A lysine on a strand of the target, thioredoxin from Gammaproteobacteria, offers a binder both a long hydrocarbon stem and a positively charged tip. Beside it lies a stretch of mostly hydrophobic residues, which the starting nanobody (VHH) covers mainly with CDR2, the second of its three binding loops.

Target sequence: MRIKHLLSIGLLLLLSVQTHGETAIPADLLSEIRSAAKTSEGDIIYIDFWASWCKPCRKSFPWMNAMHKKYQTRGFKVLAVNVDKERALADKFLKNTPTEFPIFYDPEGRLAKAFKLQGMPSSFMIDDKGQILSAHKGFFESRTPSYEKEIQSLLTQYLPTRQSSTKKRASR

Starting nanobody: EVQLVESGGGLVQAGGSLRLSCAASGSISDFFNMGWYRQAPGKQRVVVASIIMGIFTFYSNSVKGRFTISRDNAKNTVYLQMNSLKPEDTAVYYCWLKDDDGEDYWGQGTQVTVSS

In silico complex, binder last:
């Protein structure tokens, strides 16, 4: 017995009802993001857009290193997306900027277009299905506690499988 | 600065519907993000639904397919349509805005109680 085709394909007028896939990052781009960030199922991915000419973009890298170190084994991955057309410009920026998380190079702007990027720095969090969970315009050092609280909130809310495993272990 | 007043909460039986409204004292079209959080007894306040950059919508896994966020910029109002309500949806619901500088603004909250 089943409910068949409540989702009915032919009828698809549908309803963004069960999904937010309408606002999700396209599957091919998501696959590239997940590969570059080395994610597991259920991970949340912090995406930071930056360019070599973006002076304030450098300020977020120490904080992103800290978040990467603190949360990478708890279902959180950082991926920094470079939008320079010329790789050498990005390389020069990175030479003087300690970076402990992966870099994805987006010279053709495929990721920038998918995220509707409006300026830099900009950051996004996505789930493993490519849904946009949050976004931040700019980077303000005074607000890093608030940025971290949002990370913690999403991790708690978004990892029921990991929470189940941890709960079993913790109950010993 | 901007003040947020929620309305539309109340008691409803499981399977029922409610529509929450959040009236802002200023223009909501200037805000980077807006949305709804909820706090169940004894739990932390968590995001339920949001409009991000005026473009993307997010729904927590527990409400996807049942809840719809929307806004009316002319009325400076954010809405949450809640359908197929479950007892687990019982909470105080808070309206939330975030400006371009990252400042958060919260309403006082409205109680939603779903009886089985």

The interfaces here are generated by a model, and every effect on binding is predicted from them rather than measured. Numbering runs sequentially along each chain, not by an antibody scheme, and the lysine is target K137. Every substitution is made in the binder, on the running best, which is at first the starting design.

## Variant 1

Q: F56 in CDR2 rests against target F115, K116 and I132, while the backbone of D101 in CDR3 hydrogen-bonds to target R143. What does F56G+D101S do?

A: The variant ranks far lower, and the model cannot place it reliably. Removing the aromatic ring is the likelier cause, since serine can still make a backbone bond, but the two effects are not separated.

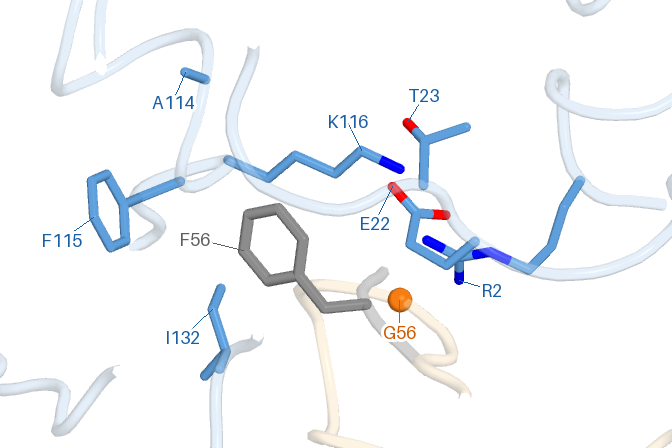
F56G near target F115, K116 and I132, with the old side chain gray, the new one orange and target residues blue. Only one of the repeated predictions is pictured each time, with dashes for its possible hydrogen bonds; the text goes by what most predictions agree on, which may be fewer bonds.

## Variant 2

Q: D104 in CDR3 only grazes target S146. How does D104G fare?

A: It ranks far lower. G104 has no stable contact, and the salt bridge from binder D100 to target K137 disappears. Glycine may loosen the loop that positions D100.

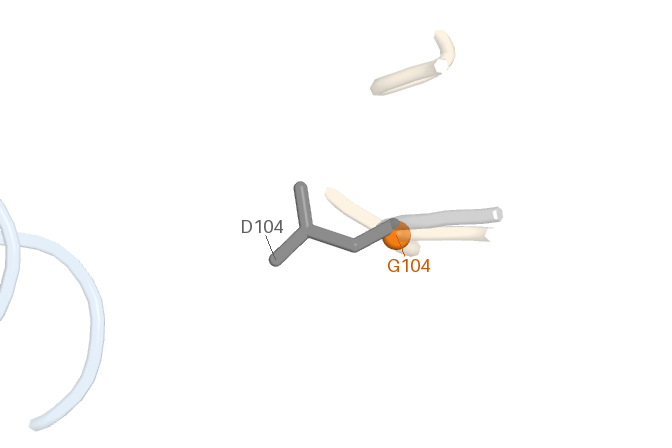
D104G, with the old binder laid onto the new pose and no target residue close enough to draw.

## Variant 3

Q: K98 in CDR3 makes faint contact with target H136. What follows from K98R?

A: This variant ranks higher and becomes the running best. R98 lies against target H136, hydrogen-bonds to it and forms a salt bridge with target E150, while binder D100 now also packs against target K137. Arginine's broad, flat tip probably engages both partners in a way that lysine's single amine cannot.

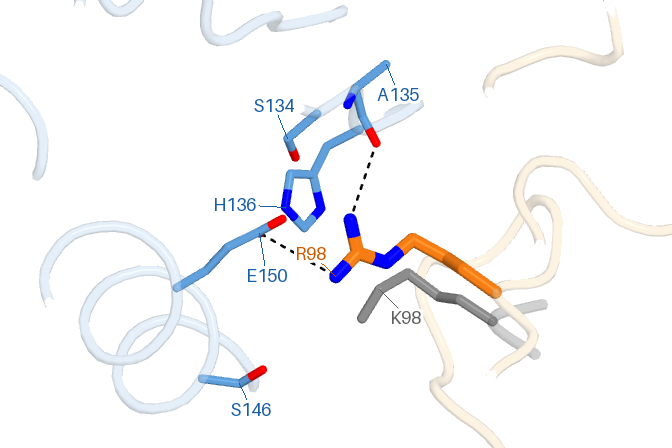
K98R beside target S134, H136 and E150.

## Variant 4

Q: F58 in CDR2 leans on target L133. What happens with F58I?

A: The design ranks far lower. I58 touches target Q131, I132 and L133, but binder I52 loses its contacts with the latter two. The branched side chain may gain its place at a neighbour's expense.

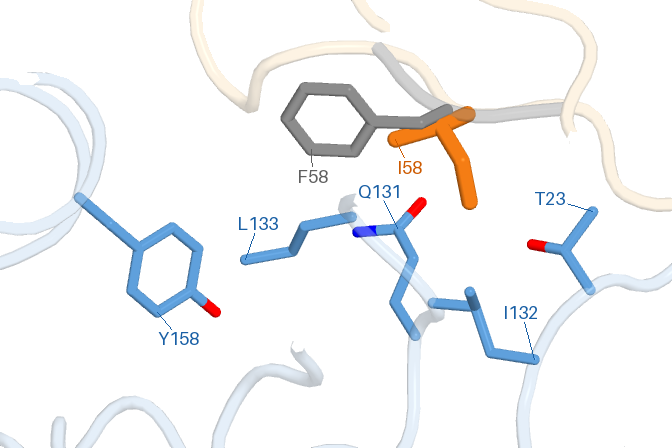
F58I among target Q131, I132, L133 and Y158.

## Variant 5

Q: F32 in CDR1 covers target A135, H136 and K137, and S50 in CDR2 just brushes target L133. Where does F32N+S50F rank?

A: Far lower than the running best. F50 presses on target L133, N32 finds no lasting partner, and the binder shifts, losing hydrogen bonds to target A135, H136 and Q157. The missing ring at 32, the added bulk at 50 or both could be responsible.

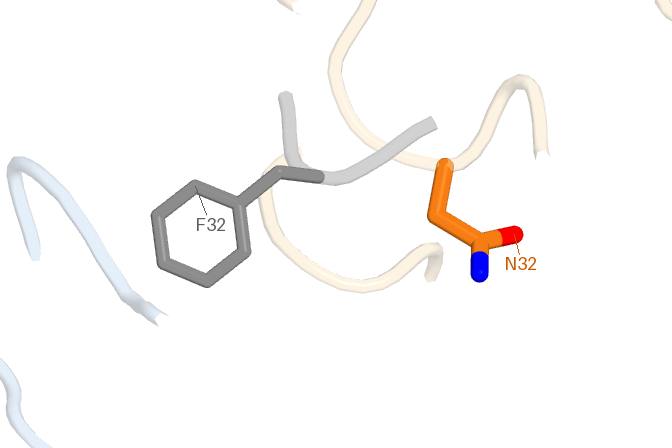
F32N, with the old binder overlaid on the new pose and no target residue within drawing range.

## Variant 6

Q: F32W enlarges the CDR1 ring that sits on target A135, H136 and K137. What is the result?

A: It ranks lower. W32 keeps only the contact with target K137, and binder D100 no longer packs against that lysine. The larger ring seems to fit this stretch of strand less well.

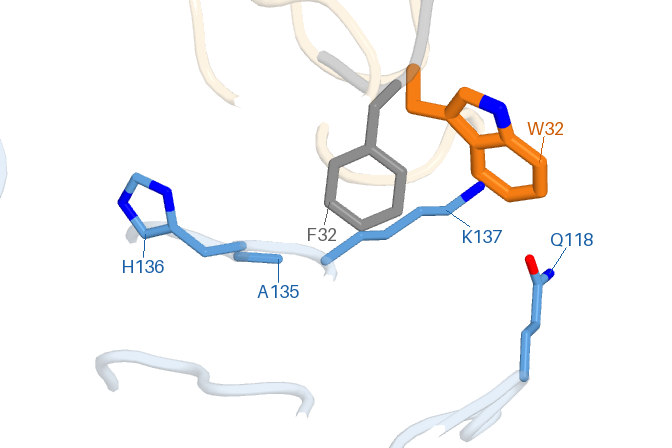
F32W next to target A135, H136 and K137.

## Variant 7

Q: F58 contacts target L133, and G102 in CDR3 scarcely reaches target R143. How does F58E+G102Q compare?

A: The pair ranks far lower, with no dependable binding arrangement. A charge beside a leucine may be costly, or CDR3 may need glycine's backbone freedom; this variant cannot tell the two apart.

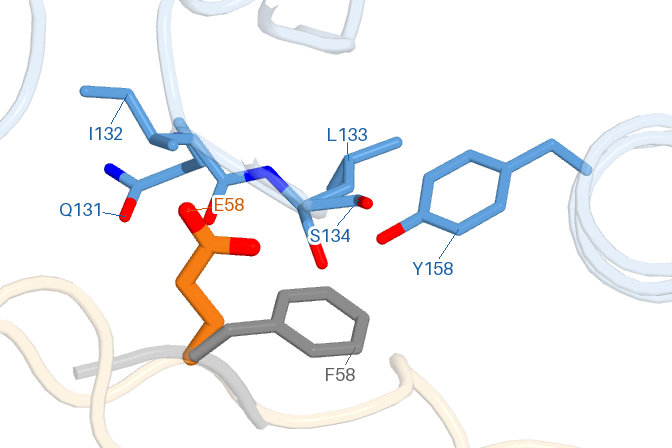
F58E near target Q131, L133 and Y158, with the variant laid onto the earlier design's pose.

## Variant 8

Q: M53 in CDR2 nestles among target K116, Q118, F124 and A135. What does M53F bring?

A: A lower rank. F53 meets target F124, A135 and K137, while binder F32 loses target A135 and H136. New hydrogen bonds to target H20 and T23 do not make up the difference. The rigid ring probably intrudes on F32's space, where flexible methionine leaves room.

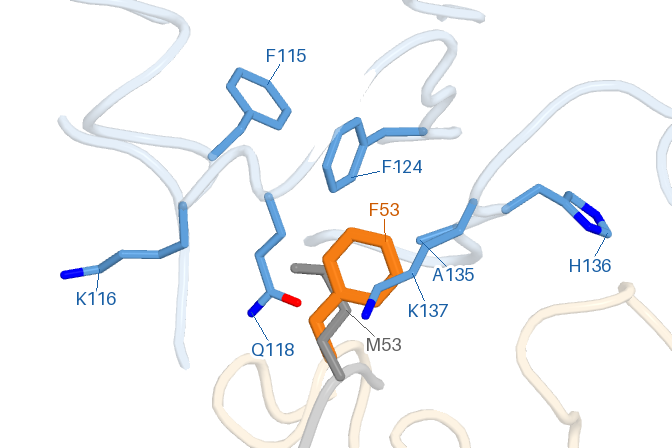
M53F amid target Q118, F124, A135 and K137.

## Variant 9

Q: S50 has only a glancing contact with target L133. How does S50Y turn out?

A: It ranks far lower. Y50 packs against target L133 and hydrogen-bonds to its backbone, but the binder moves and its F32 comes off target A135, H136 and K137. Both variants with a ring at 50 shift the pose, suggesting that space here is tight.

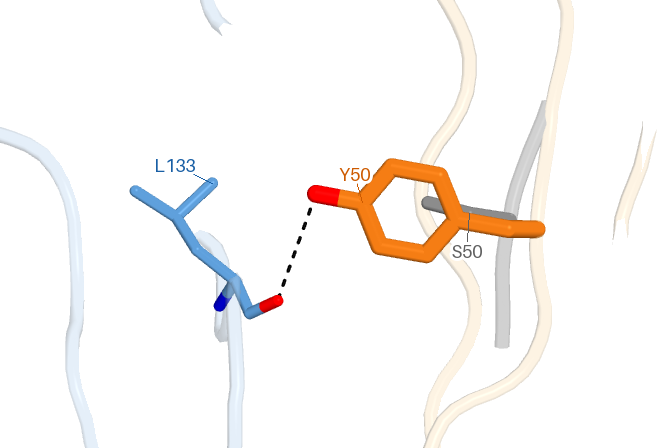
S50Y beside target L133, with the old binder laid onto the new pose.

## Variant 10

Q: F56 spans target F115, K116 and I132. What is the effect of F56I, which keeps the position hydrophobic?

A: The variant ranks far lower. Of those three partners, I56 retains only I132. Isoleucine apparently lacks the reach and flat face needed to cover the patch.

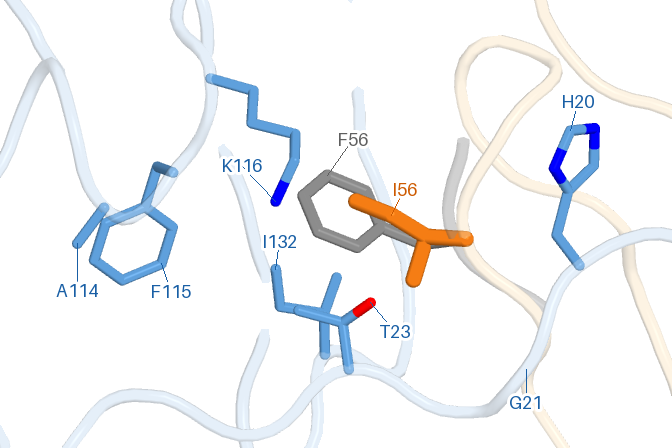
F56I facing target F115, K116 and I132.

## Variant 11

Q: F32 lies along target A135, H136 and K137, and E103 in CDR3 forms a salt bridge with target R143. What comes of F32I+E103D?

A: It ranks about the same and is not carried forward. I32 touches only target K137, D103 keeps the salt bridge, and the backbone of binder T57 gains hydrogen bonding to target T23. W32 loses the same packing and ranks lower, so contacts at 32 alone do not explain the result.

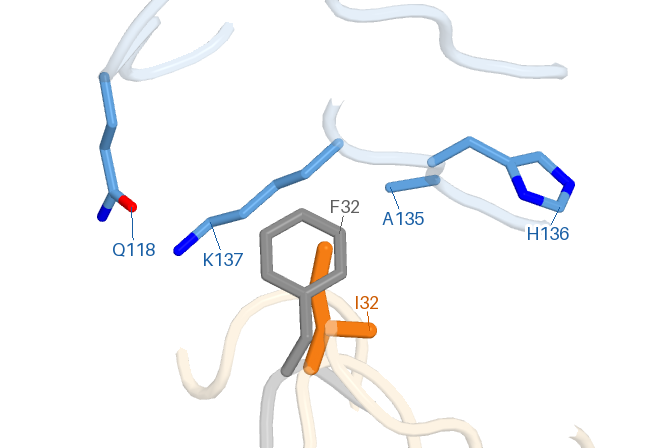
F32I alongside target A135, H136 and K137.

## Variant 12

Q: F56L puts leucine in place of the ring that contacts target F115, K116 and I132. How does it rank?

A: Far lower. L56 merely skims target T23 and I132, and binder M53 loses target Q118. With isoleucine faring similarly, the patch appears to need an aromatic ring's size and shape as well as its hydrophobicity.

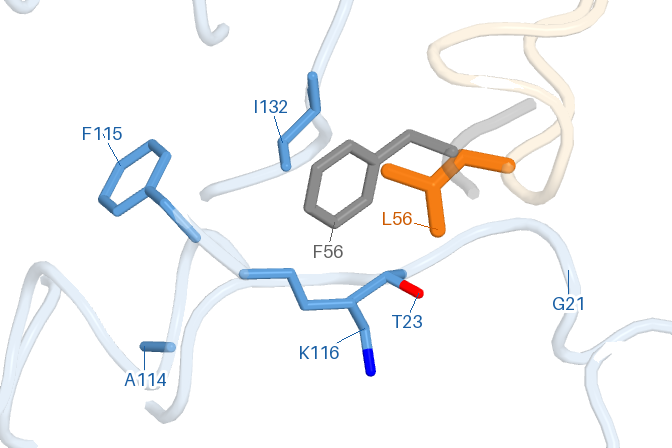
F56L near target T23, F115, K116 and I132.

## Variant 13

Q: R98 engages target H136 and E150, while D100 packs against target K137 and pairs with its charge. What does R98K+D100G do?

A: The design ranks lower. K98 hardly reaches target E150, and G100 hardly reaches target K137. Losing both salt bridges is a plausible cause. Variant 3 already favors arginine at 98, but the share due to D100G is unknown.

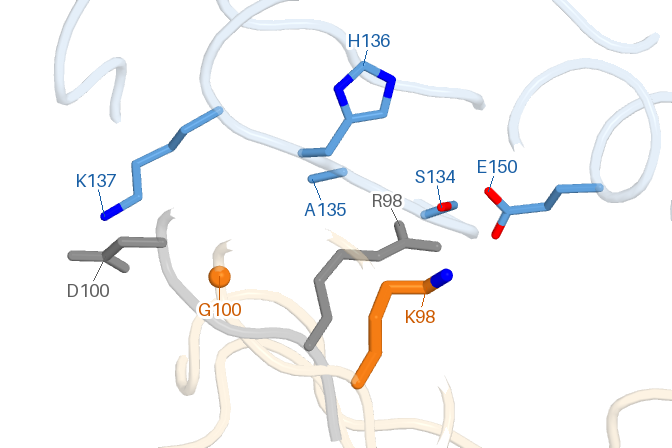
R98K+D100G opposite target H136, K137 and E150.

## Variant 14

Q: N33 in CDR1 hydrogen-bonds to the backbone of target A135, and I55 in CDR2 rests on target K116. Where does N33S+I55V land?

A: It ranks higher, and both substitutions join K98R in the running best. V55 still touches target K116, S33 has no persistent contact, and binder I52 and M53 lose target A135. The contacts do not explain the gain, and neither substitution can be credited alone.

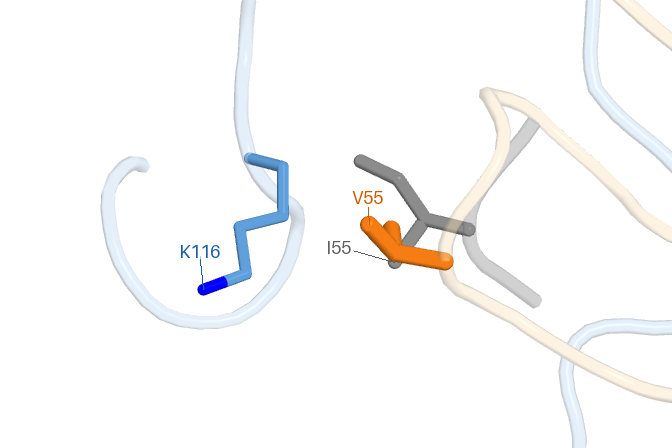
I55V beside target K116.

## Variant 15

Q: I52 in CDR2 sits over target I132, L133 and S134, and D100 pairs with target K137. What happens with I52T+D100P?

A: This pair ranks far lower and yields no trustworthy pose. Threonine offers less hydrophobic surface, while proline removes a charge and constrains the backbone, so either could unsettle the interface.

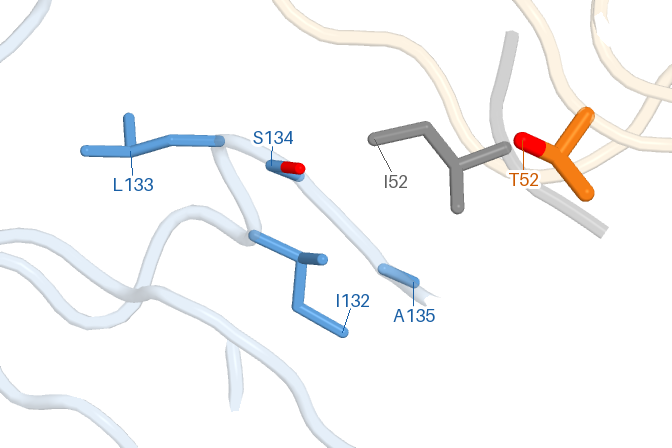
I52T by target I132, L133 and S134, with the variant laid onto the earlier design's pose.

## Variant 16

Q: E103 makes a salt bridge with target R143. How does the neutral replacement E103Q fare?

A: The rank is essentially unchanged, and the running best keeps E103. Q103 hydrogen-bonds to target R143, suggesting that a polar partner suffices here.

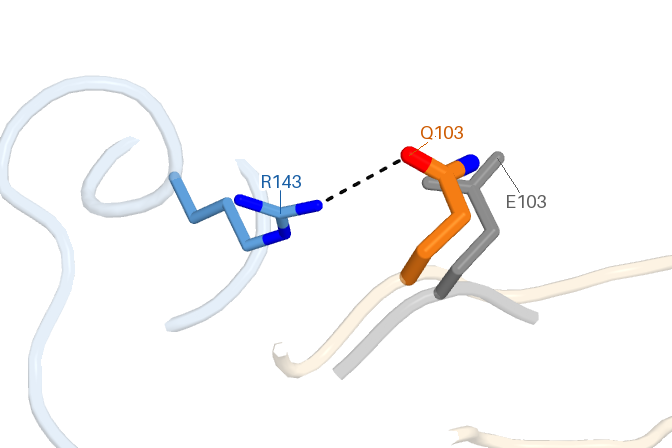
E103Q next to target R143.

## Variant 17

Q: D100 has both packing and a salt bridge with target K137, and the D101 backbone bonds to target R143. What follows from D100W+D101E?

A: The variant ranks far lower. W100 touches target K137 but cannot pair with its charge, while E101 preserves the backbone bond. The lost salt bridge is the most visible suspect, though the longer side chain at 101 may contribute.

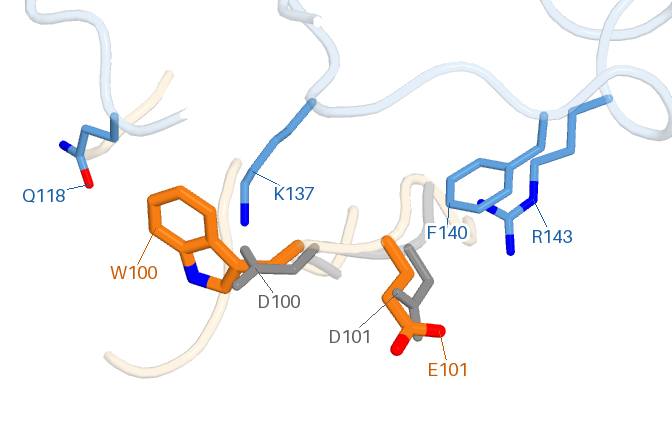
D100W+D101E near target K137, F140 and R143.

## Variant 18

Q: In the running best, F58 lies against target Q131 and L133. What does F58H do?

A: It ranks higher and becomes the running best. H58 hydrogen-bonds to target Q131 and Y158 and packs against target L133 and Y158. Binder V46, V47 and T57 gain contacts with target Q157, Y158 and G21, respectively. Histidine probably suits this partly polar spot because it keeps a flat ring while adding hydrogen-bonding nitrogens.

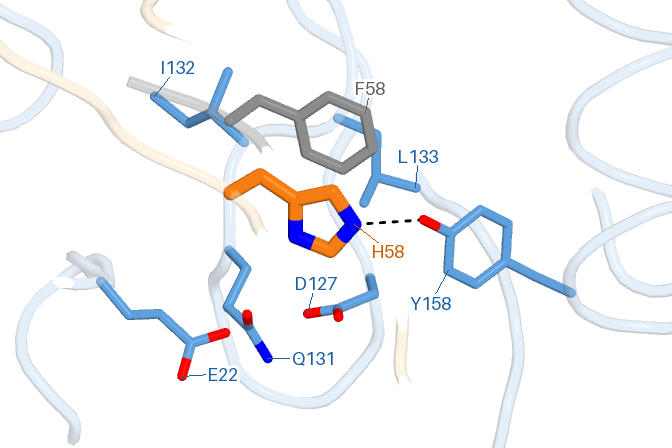
F58H among target Q131, L133 and Y158.

## What the predictions favor

The overall best design carries N33S+I55V+F58H+K98R. It ranks far higher than the start, and its interface is predicted with confidence.

Final sequence: EVQLVESGGGLVQAGGSLRLSCAASGSISDFFSMGWYRQAPGKQRVVVASIIMGVFTHYSNSVKGRFTISRDNAKNTVYLQMNSLKPEDTAVYYCWLRDDDGEDYWGQGTQVTVSS

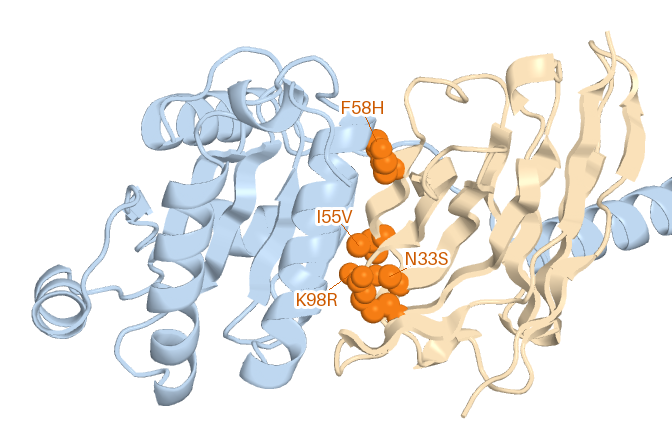
The whole final complex, with the target pale blue, the binder pale orange and side chains that differ from the start as orange spheres.

The modelled interface centres on the target strand around I132 to K137. In CDR2, the predictions favor phenylalanine at 56 over target F115, K116 and I132, flexible methionine at 53, and a polar ring at 58 for target Q131 and Y158. Hydrophobic I52 and the smaller pair S33 and V55 belong to the best design, though none is tested alone. Binder CDR2 and framework residues also line target S16 to T23.

In CDR3, the predictions favor arginine at 98 for target H136 and E150, and probably aspartate at 100 for target K137. Binder position 103 accepts a neutral polar partner for target R143. In CDR1, phenylalanine suits position 32, although isoleucine is tolerated alongside E103D.

The binder changes to avoid are aliphatic side chains at 56, isoleucine at 58, glycine at 104, and added bulk at 32, 50 or 53. Several of these make new contacts while displacing existing ones, so predicted binding appears to depend as much on a substitution's neighbours as on what it touches itself.